Client: The target is a MoaD/ThiS family protein from a Thorarchaeota archaeon: MSASSLGEAMSEIIRKQMIRRVIVEEAKTVAELLAELEISMDHIVLVDGKKVSSDFVLRMEDNVVVLPKIAGG

My starting antibody Fv is: VH: QVQLVQSGAEVKKPGASVKVSCKGSGYTSDYYIYHWVRQAPGQRLEWIGEIIVIILMLRYNQKFKGRVTLTVDISASTAYMELSSLRSEDTAVYYCARQDITDDYLEIWGQGTLVTVSS VL: DVVMTQSPLSLPVTPGEPASISCRSSQSALWDKRNTYLNWYLQKPGQSPQLLIYGVSNRASGVPDRFSGSGSGTDFTLKISRVEAEDVGVYYCMQSVYLPETFGQGTKVEIK

This is the structural model for those sequences.
Amino acid sequence: MSASSLGEAMSEIIRKQMIRRVIVEEAKTVAELLAELEISMDHIVLVDGKKVSSDFVLRMEDNVVVLPKIAGG
Amino acid sequence: QVQLVQSGAEVKKPGASVKVSCKGSGYTSDYYIYHWVRQAPGQRLEWIGEIIVIILMLRYNQKFKGRVTLTVDISASTAYMELSSLRSEDTAVYYCARQDITDDYLEIWGQGTLVTVSS
Amino acid sequence: DVVMTQSPLSLPVTPGEPASISCRSSQSALWDKRNTYLNWYLQKPGQSPQLLIYGVSNRASGVPDRFSGSGSGTDFTLKISRVEAEDVGVYYCMQSVYLPETFGQGTKVEIK
């Protein structure tokens, strides 16, 4: 594996390790959840595979996944 | 601009398997969801399943569970659907469609792949 | 499975006149209080489906403003204010709130 390929593999491993499946124990907004998780980077929050905005209210039954936002597209 | 190009038509016998490919043009990303939808002659569109690439989540129409396998090769920007134990009722045009995970709809569709199952 | 029921199934129209297509879901397409995952697709003769309307009422890029979507809960409507010859084809509503995601039977719009 070339140095460039190794750097790409490590970047992907780090990005995948930043993916979090979250159980919400009480209703809260996406913004509140991200603040509780102390996430300083831009993130995308999915509910049952669908993106939600920062003011979306998460509930206990939601399948919540938090992912890093990929800059530039 | 961006296109999904599917593999060519296939003729299969009952009991066989078929694997349809769906290659996207443009940049590669794991922030896509690849859906598979089929349409039997004269019938409505029928959702088969999806693969949410970034989280490797697979969701299937239970009608096909056990017979369908969805995979993706991110570096090749290619999604695959394999349907096994084919029956004559599986004769249909099979479409792939790509969704950006930030969107709520299937914006880009492949041209379709006719799979014919006959004895 | 959530059943999507379209009416009418066949809709011959005179060019320049309005058209209206109904879609009813057997369960609410409301995701939460804010989002309804109800989309409309057009399949022109010999072509793949193409997105027309998403989220009940949002036109996809390049879709003329003669197309509009409305509705809530279980009842949805697609309207074409003035049908043009290029609008012929089969229109499908689709819900993506419940698994499996499901389409309506289709409404064939054709020029009479």
């Amino acid at each position: 594996m070339s140095a460039s390929s190794l750097g790409e593999a490590m970047s992907e491993i780090i990005r995948k390790q930043m993916i979090r499946r979250v159980i919400v124990e009480e209703a809260k907004t996406v913004a509140e959840l991200l603040a509780e998780l102390e996430i300083s980077m831009d993130h995308i929050v999915l509910v049952d595979g669908k993106k939600v905005s920062s003011d979306f209210v998460l509930r206990m039954e939601d399948n919540v996944v938090v992912l890093p936002k990929i800059a530039g597209g | 601009q961006v296109q999904l190009v599917q593999s060519g038509a296939e003729v299969k016998k009952p009991g066989a398997s078929v694997k349809v490919s769906c290659k996207g043009s443009g940049y590669t990303s794991d922030y896509y969801i690849y859906h598979w939808v089929r349409q039997a002659p004269g019938q409505r569109l029928e959702w088969i399943g999806e693969i949410i690439v970034i989280i490797l989540m697979l969701r299937y129409n239970q009608k096909f569970k056990g017979r369908v396998t969805l995979t993706v090769d991110i570096s090749a920007s290619t999604a695959y659907m394999e349907l096994s134990s084919l029956r004559s009722e599986d004769t249909a045009v099979y479409y792939c469609a790509r969704q950006d995970i930030t969107d709520d709809y299937l914006e880009i569709w492949g041209q379709g792949t006719l799979v014919t199952v006959s004895s | 499975d959530v059943v999507m029921t379209q009416s009418p199934l066949s809709l011959p129209v005179t060019p320049g006149e309005p058209a209206s297509i109904s879609c009813r879901s057997s369960q609410s397409a409301l995701w939460d209080k804010r989002n309804t995952y109800l989309n409309w697709y057009l399949q022109k003769p010999g072509q793949s489906p193409q997105l027309l309307i998403y989220g009940v009422s949002n036109r996809a890029s390049g879709v003329p403003d003669r197309f509009s979507g409305s509705g809530s809960g279980t009842d949805f409507t697609l309207k074409i204010s003035r049908v043009e010859a290029e609008d012929v084809g089969v229109y499908y509503c689709m819900q993506s709130v419940y698994l499996p995601e499901t389409f309506g039977q289709g409404t064939k719009v054709e020029i009479k």

Where do they meet?

Consultant: Mostly on the target's strands and loops, where hydrophobic Ile19, Ile44, Leu46, Val65 and Leu67 face the heavy chain, while Val47, Lys50 and Phe56 face the light. Numbering is sequential along each chain. Every structure and outcome here is a computed prediction, not a measurement. Each candidate is compared with the parent, the best design so far.

Client: Does heavy Ile55→Pro bind less or more avidly than the parent?

Consultant: Less avidly, by prediction. This CDR-H2 isoleucine rests against target Val65, and with proline no reliable pose emerges. Proline may distort the loop as well as shrink the contact.

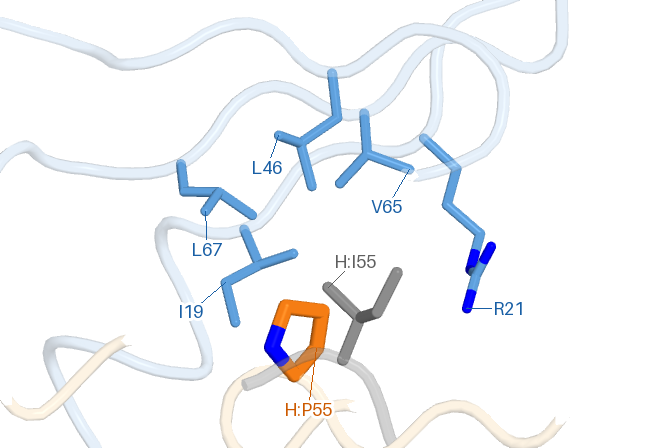
Heavy Ile55→Pro on the parent's pose near target Ile19 and Val65, with the old side chain gray, the new orange and target residues blue. Dashes in these pictures mark polar contacts in a single prediction; the text goes by what most predictions agree on, which may be fewer bonds.

Client: Is light Trp31→Val tolerated without loss of affinity?

Consultant: No, predicted affinity falls. The CDR-L1 tryptophan lies against target Val47 and Phe56. Valine leaves the pose uncertain, perhaps because it is too small to span that surface.

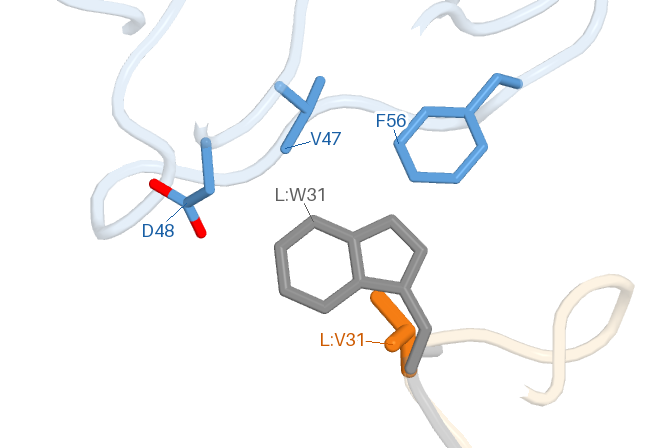
Light Trp31→Val on the parent's pose, near target Val47 and Phe56.

Client: Is light Tyr37→Ala neutral for binding?

Consultant: No, it is predicted to be detrimental. This CDR-L1 ring leans on target Lys50, which alanine probably cannot reach. The candidate has no dependable pose.

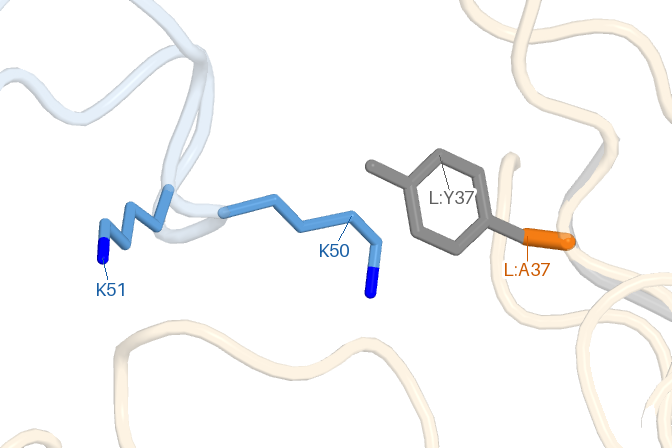
Light Tyr37→Ala on the parent's pose, beside target Lys50 and Lys51.

Client: I'm worried light Trp31→Tyr might wreck binding. Should I be?

Consultant: No, predicted binding is about the same, and the parent stays. Tyrosine keeps no steady hold on target Val47, Phe56 or anything else, so the contacts don't explain why it fares better than valine.

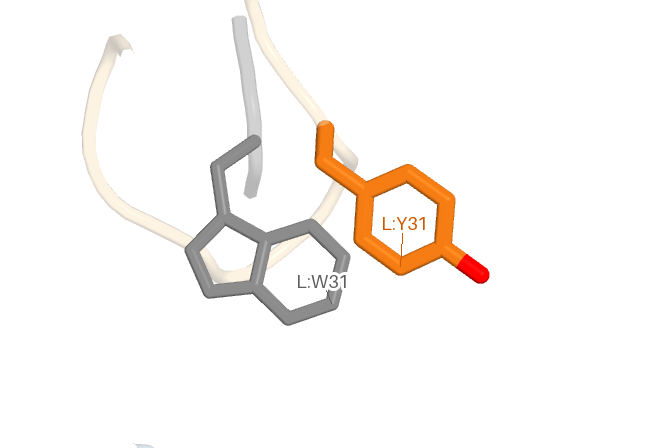
Light Trp31→Tyr, with the parent laid onto the new pose and no target residue near enough to draw.

Client: Does heavy Arg59→Tyr bind less or more avidly?

Consultant: Less avidly, in the model. The CDR-H2 arginine hydrogen-bonds to the backbone of target Asp48, whereas tyrosine yields no convincing pose. A rigid ring may fit poorly where a flexible chain reaches.

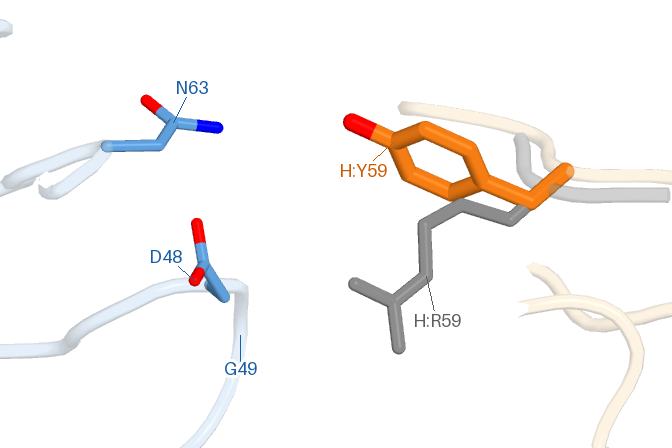
Heavy Arg59→Tyr on the parent's pose, near target Asp48, Gly49 and Asn63.

Client: Is heavy Ile55→Asn tolerated?

Consultant: No, affinity is predicted to drop, and the pose is unresolved. A polar amide is probably a poor substitute for isoleucine against hydrophobic target Val65.

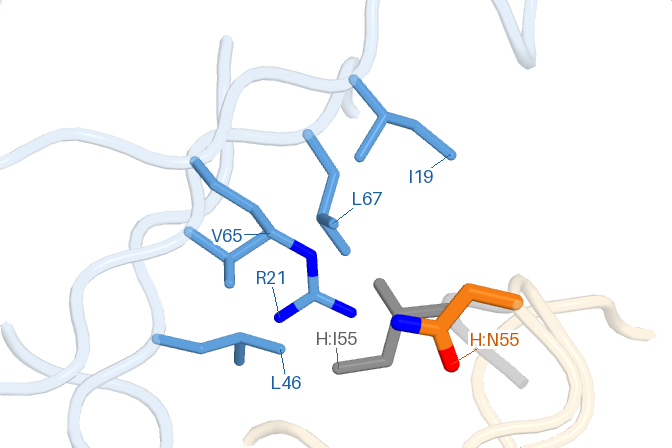
Heavy Ile55→Asn on the parent's pose, near target Ile19 and Val65.

Client: Is heavy Ile54→Tyr a neutral replacement?

Consultant: No, it harms predicted binding. This CDR-H2 isoleucine nestles against target Ile19 and Leu67. The candidate cannot be placed with confidence, suggesting that the larger ring fits badly.

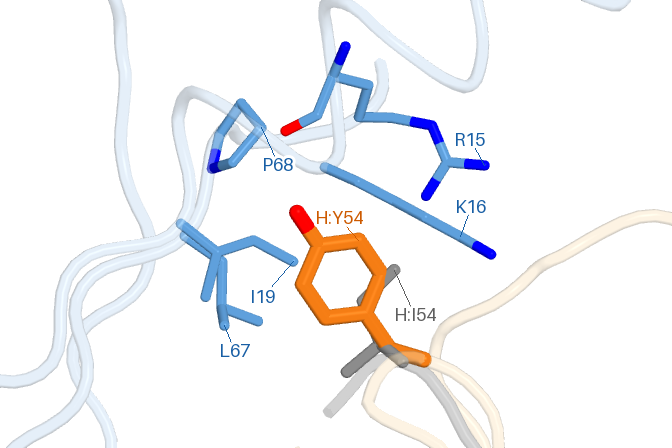
Heavy Ile54→Tyr on the parent's pose, near target Lys16, Ile19 and Leu67.

Client: Should I worry about heavy Glu50→Trp?

Consultant: No, it is predicted to enhance binding greatly, and it becomes the parent. The CDR-H2 glutamate has no lasting contact, while tryptophan grazes target Asp48 and Gly49. So light a touch hardly explains the gain, though removing a negative charge near target Asp48 may help. Elsewhere, heavy Tyr31 gains contact with target Arg15, heavy Ile54 with target Lys16, and light Trp31 bonds to the backbone of target Lys51. Heavy Arg59 loses its hydrogen bond, which appears dispensable here.

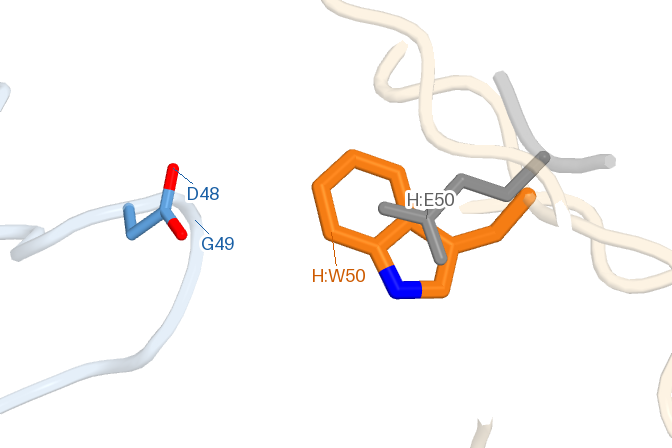
Heavy Glu50→Trp beside target Asp48 and Gly49.

Client: Does heavy Ile55→Leu bind less or more avidly than this parent?

Consultant: About equally, by prediction, so isoleucine stays. Leucine keeps target Ile19 and Val65 but gives up the packing and backbone hydrogen bond with target Arg21. Light Arg34 gains a salt bridge to target Asp55. Given proline and asparagine, the position seems to want a sizeable aliphatic side chain.

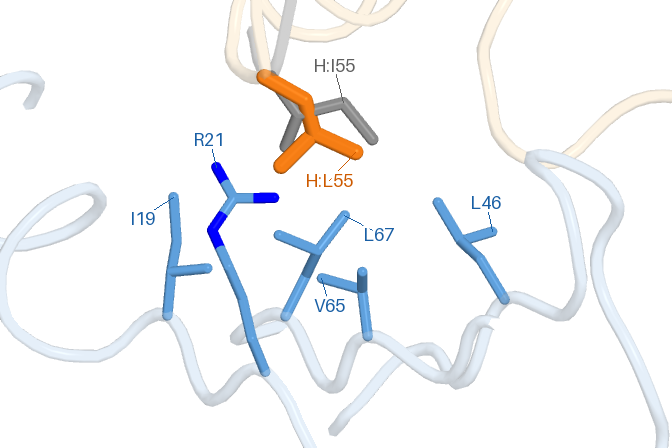
Heavy Ile55→Leu among target Ile19, Arg21 and Val65.

Client: Is heavy Tyr31→Gln tolerated?

Consultant: No, predicted affinity falls sharply. This CDR-H1 tyrosine touches target Arg15, Ile44, Leu67 and Ile70 and hydrogen-bonds to the backbone of target Pro68. Glutamine gives no trustworthy pose. It can form hydrogen bonds, but presumably cannot replace the ring's broad surface.

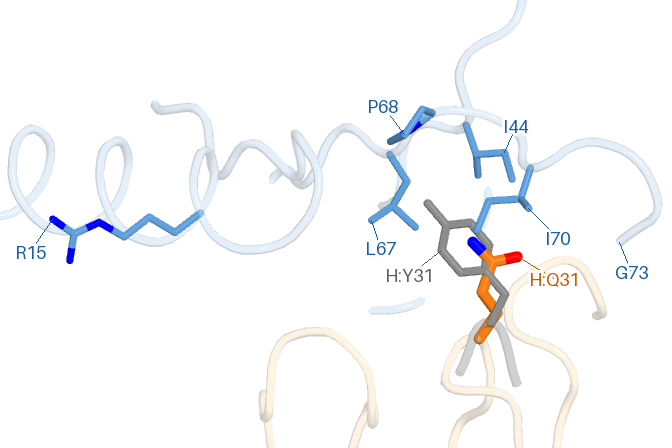
Heavy Tyr31→Gln among target Arg15, Ile44, Leu67, Pro68 and Ile70.

Client: Is heavy Thr102→Glu neutral?

Consultant: No, it is predicted to be beneficial, and it is carried forward. The CDR-H3 threonine touches target Ile44 and bonds through its backbone to target Lys51. Glutamate keeps the Ile44 contact, lies along target Lys69 and forms salt bridges with both lysines. That charge pairing probably outweighs the lost backbone bond.

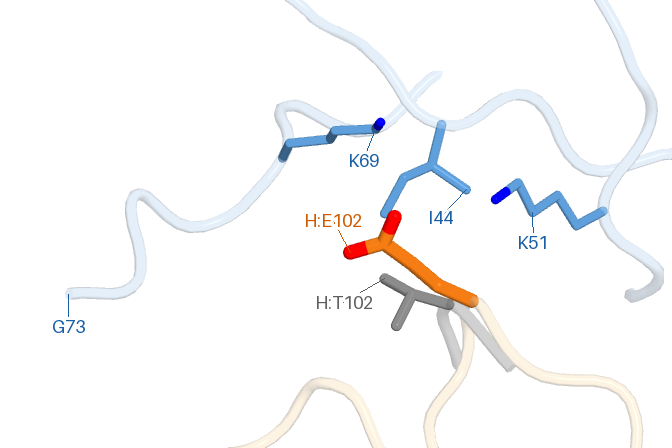
Heavy Thr102→Glu with target Ile44, Lys51 and Lys69.

Client: Might light Trp31→Tyr wreck binding in this parent?

Consultant: No, it leaves modelled binding roughly alone, and tryptophan stays. Tyrosine keeps target Lys50 and Val52 but loses target Val47 and the Lys51 backbone bond. Heavy Asp30 loses its salt bridge to target Arg15, and light Asp32 its bond to the backbone of target Ser53. New packing of heavy Glu102 against target Lys51 may partly compensate.

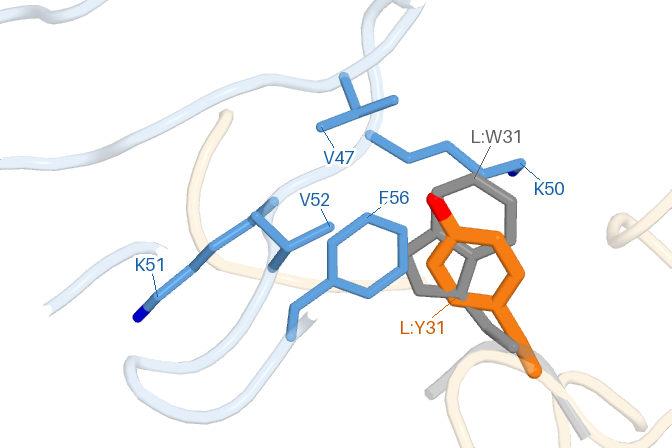
Light Trp31→Tyr near target Val47, Lys50, Lys51 and Val52.

Client: Does light Asp32→His/Arg34→Asn bind less or more avidly?

Consultant: About equally in the model, so the parent stands. In CDR-L1, histidine trades hydrogen bonds with target Ser53 for one with target Asp55 and still touches target Phe56. Asparagine drops arginine's salt bridge to that aspartate. Light Trp31 and Tyr37 lose their bonds to the backbone of target Lys51, while heavy Glu102 gains packing on that lysine. These exchanges may cancel out.

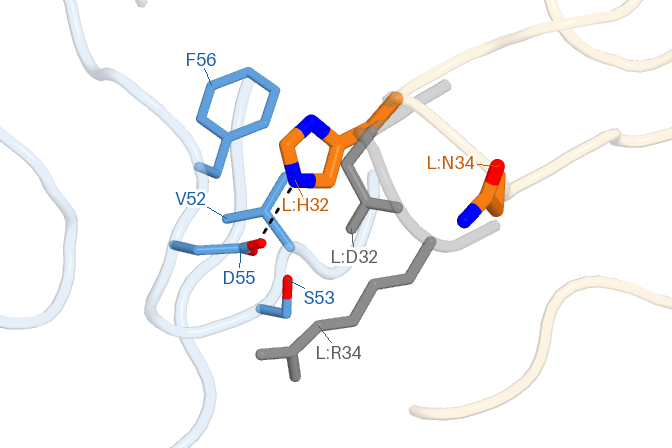
Light Asp32→His/Arg34→Asn near target Ser53, Asp55 and Phe56.

Client: Is heavy Tyr31→Leu tolerated without loss of affinity?

Consultant: No, the predicted loss is large. Leucine retains only target Arg15, losing target Ile44, Leu67, Pro68 and Ile70 along with the hydrogen bond. Heavy Ile54 also leaves target Leu67, and heavy Ile55 leaves target Ile19. Together with glutamine, this suggests that neither polarity nor hydrophobicity alone replaces tyrosine.

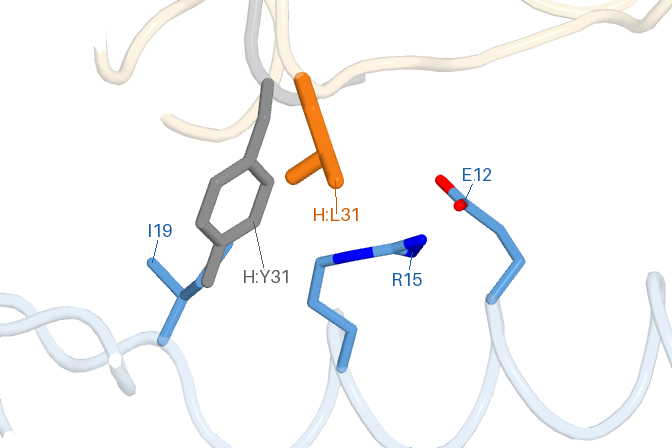
Heavy Tyr31→Leu, with the parent laid onto the new pose, near target Glu12, Arg15 and Ile19.

Client: Is heavy Asp30→Tyr/Ile54→Leu neutral?

Consultant: No, predicted binding worsens. The CDR-H1 aspartate pairs with target Arg15, despite sitting near like-charged target Glu12, and tyrosine finds no stable partner. Leucine keeps target Ile19 but loses target Lys16 and Leu67. Heavy Tyr31 also slips off target Arg15. Either replacement, or both, could be responsible.

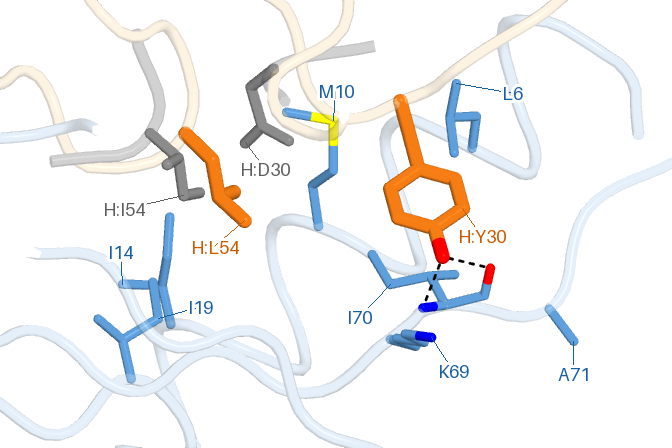
Heavy Asp30→Tyr/Ile54→Leu with target residues including Ile14, Ile19 and Ile70.

Client: Should I worry about heavy Ile33→Thr/light Tyr37→Arg?

Consultant: No, binding is expected to improve, and both are kept. The CDR-H1 isoleucine only brushes target Gly49, and threonine has no persistent contact. Arginine still lies against target Lys50, perhaps through the long side chain that alanine lacks, but loses tyrosine's bond to the backbone of target Lys51. Heavy Trp50 settles onto target Gly49, and heavy Glu102 onto target Lys51. Light Asp32 leaves target Phe56 and nears like-charged target Asp55. Neither replacement can be credited alone.

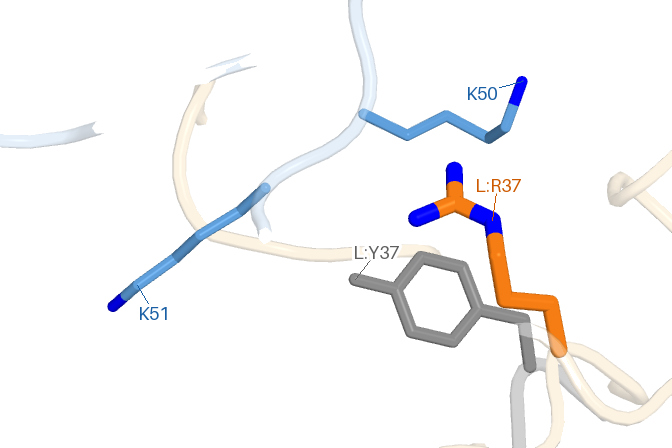
Light Tyr37→Arg beside target Lys50 and Lys51.

Client: Which design is best overall?

Consultant: The one carrying heavy Ile33→Thr/Glu50→Trp/Thr102→Glu and light Tyr37→Arg. Its predicted binding is far better than the start's, with moderate confidence in the interface. Its sequence is: VH: QVQLVQSGAEVKKPGASVKVSCKGSGYTSDYYTYHWVRQAPGQRLEWIGWIIVIILMLRYNQKFKGRVTLTVDISASTAYMELSSLRSEDTAVYYCARQDIEDDYLEIWGQGTLVTVSS VL: DVVMTQSPLSLPVTPGEPASISCRSSQSALWDKRNTRLNWYLQKPGQSPQLLIYGVSNRASGVPDRFSGSGSGTDFTLKISRVEAEDVGVYYCMQSVYLPETFGQGTKVEIK

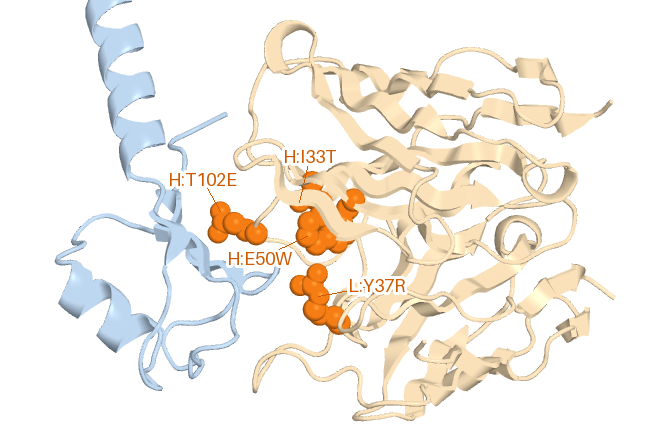
The whole final complex, with the target pale blue, the binder pale orange and side chains that differ from the start as orange spheres.

Client: So what does this target want from a binder?

Consultant: The predictions favor tyrosine at heavy 31, covering target Ile44, Pro68 and Ile70 while bonding to the backbone. They favor isoleucine at heavy 54 and isoleucine or leucine at heavy 55, against target Ile19, Val65 and Leu67. Tryptophan suits heavy 50, over target Gly49, and glutamate suits heavy 102, between target Lys51 and Lys69. Light 31 does best with an aromatic ring, and light 37 with enough length to lie along target Lys50.

They argue against glutamine or leucine at heavy 31, glutamate at heavy 50, tyrosine at heavy 54 or 59, proline or asparagine at heavy 55, the heavy Asp30→Tyr/Ile54→Leu pair, and small side chains at light 31 or 37.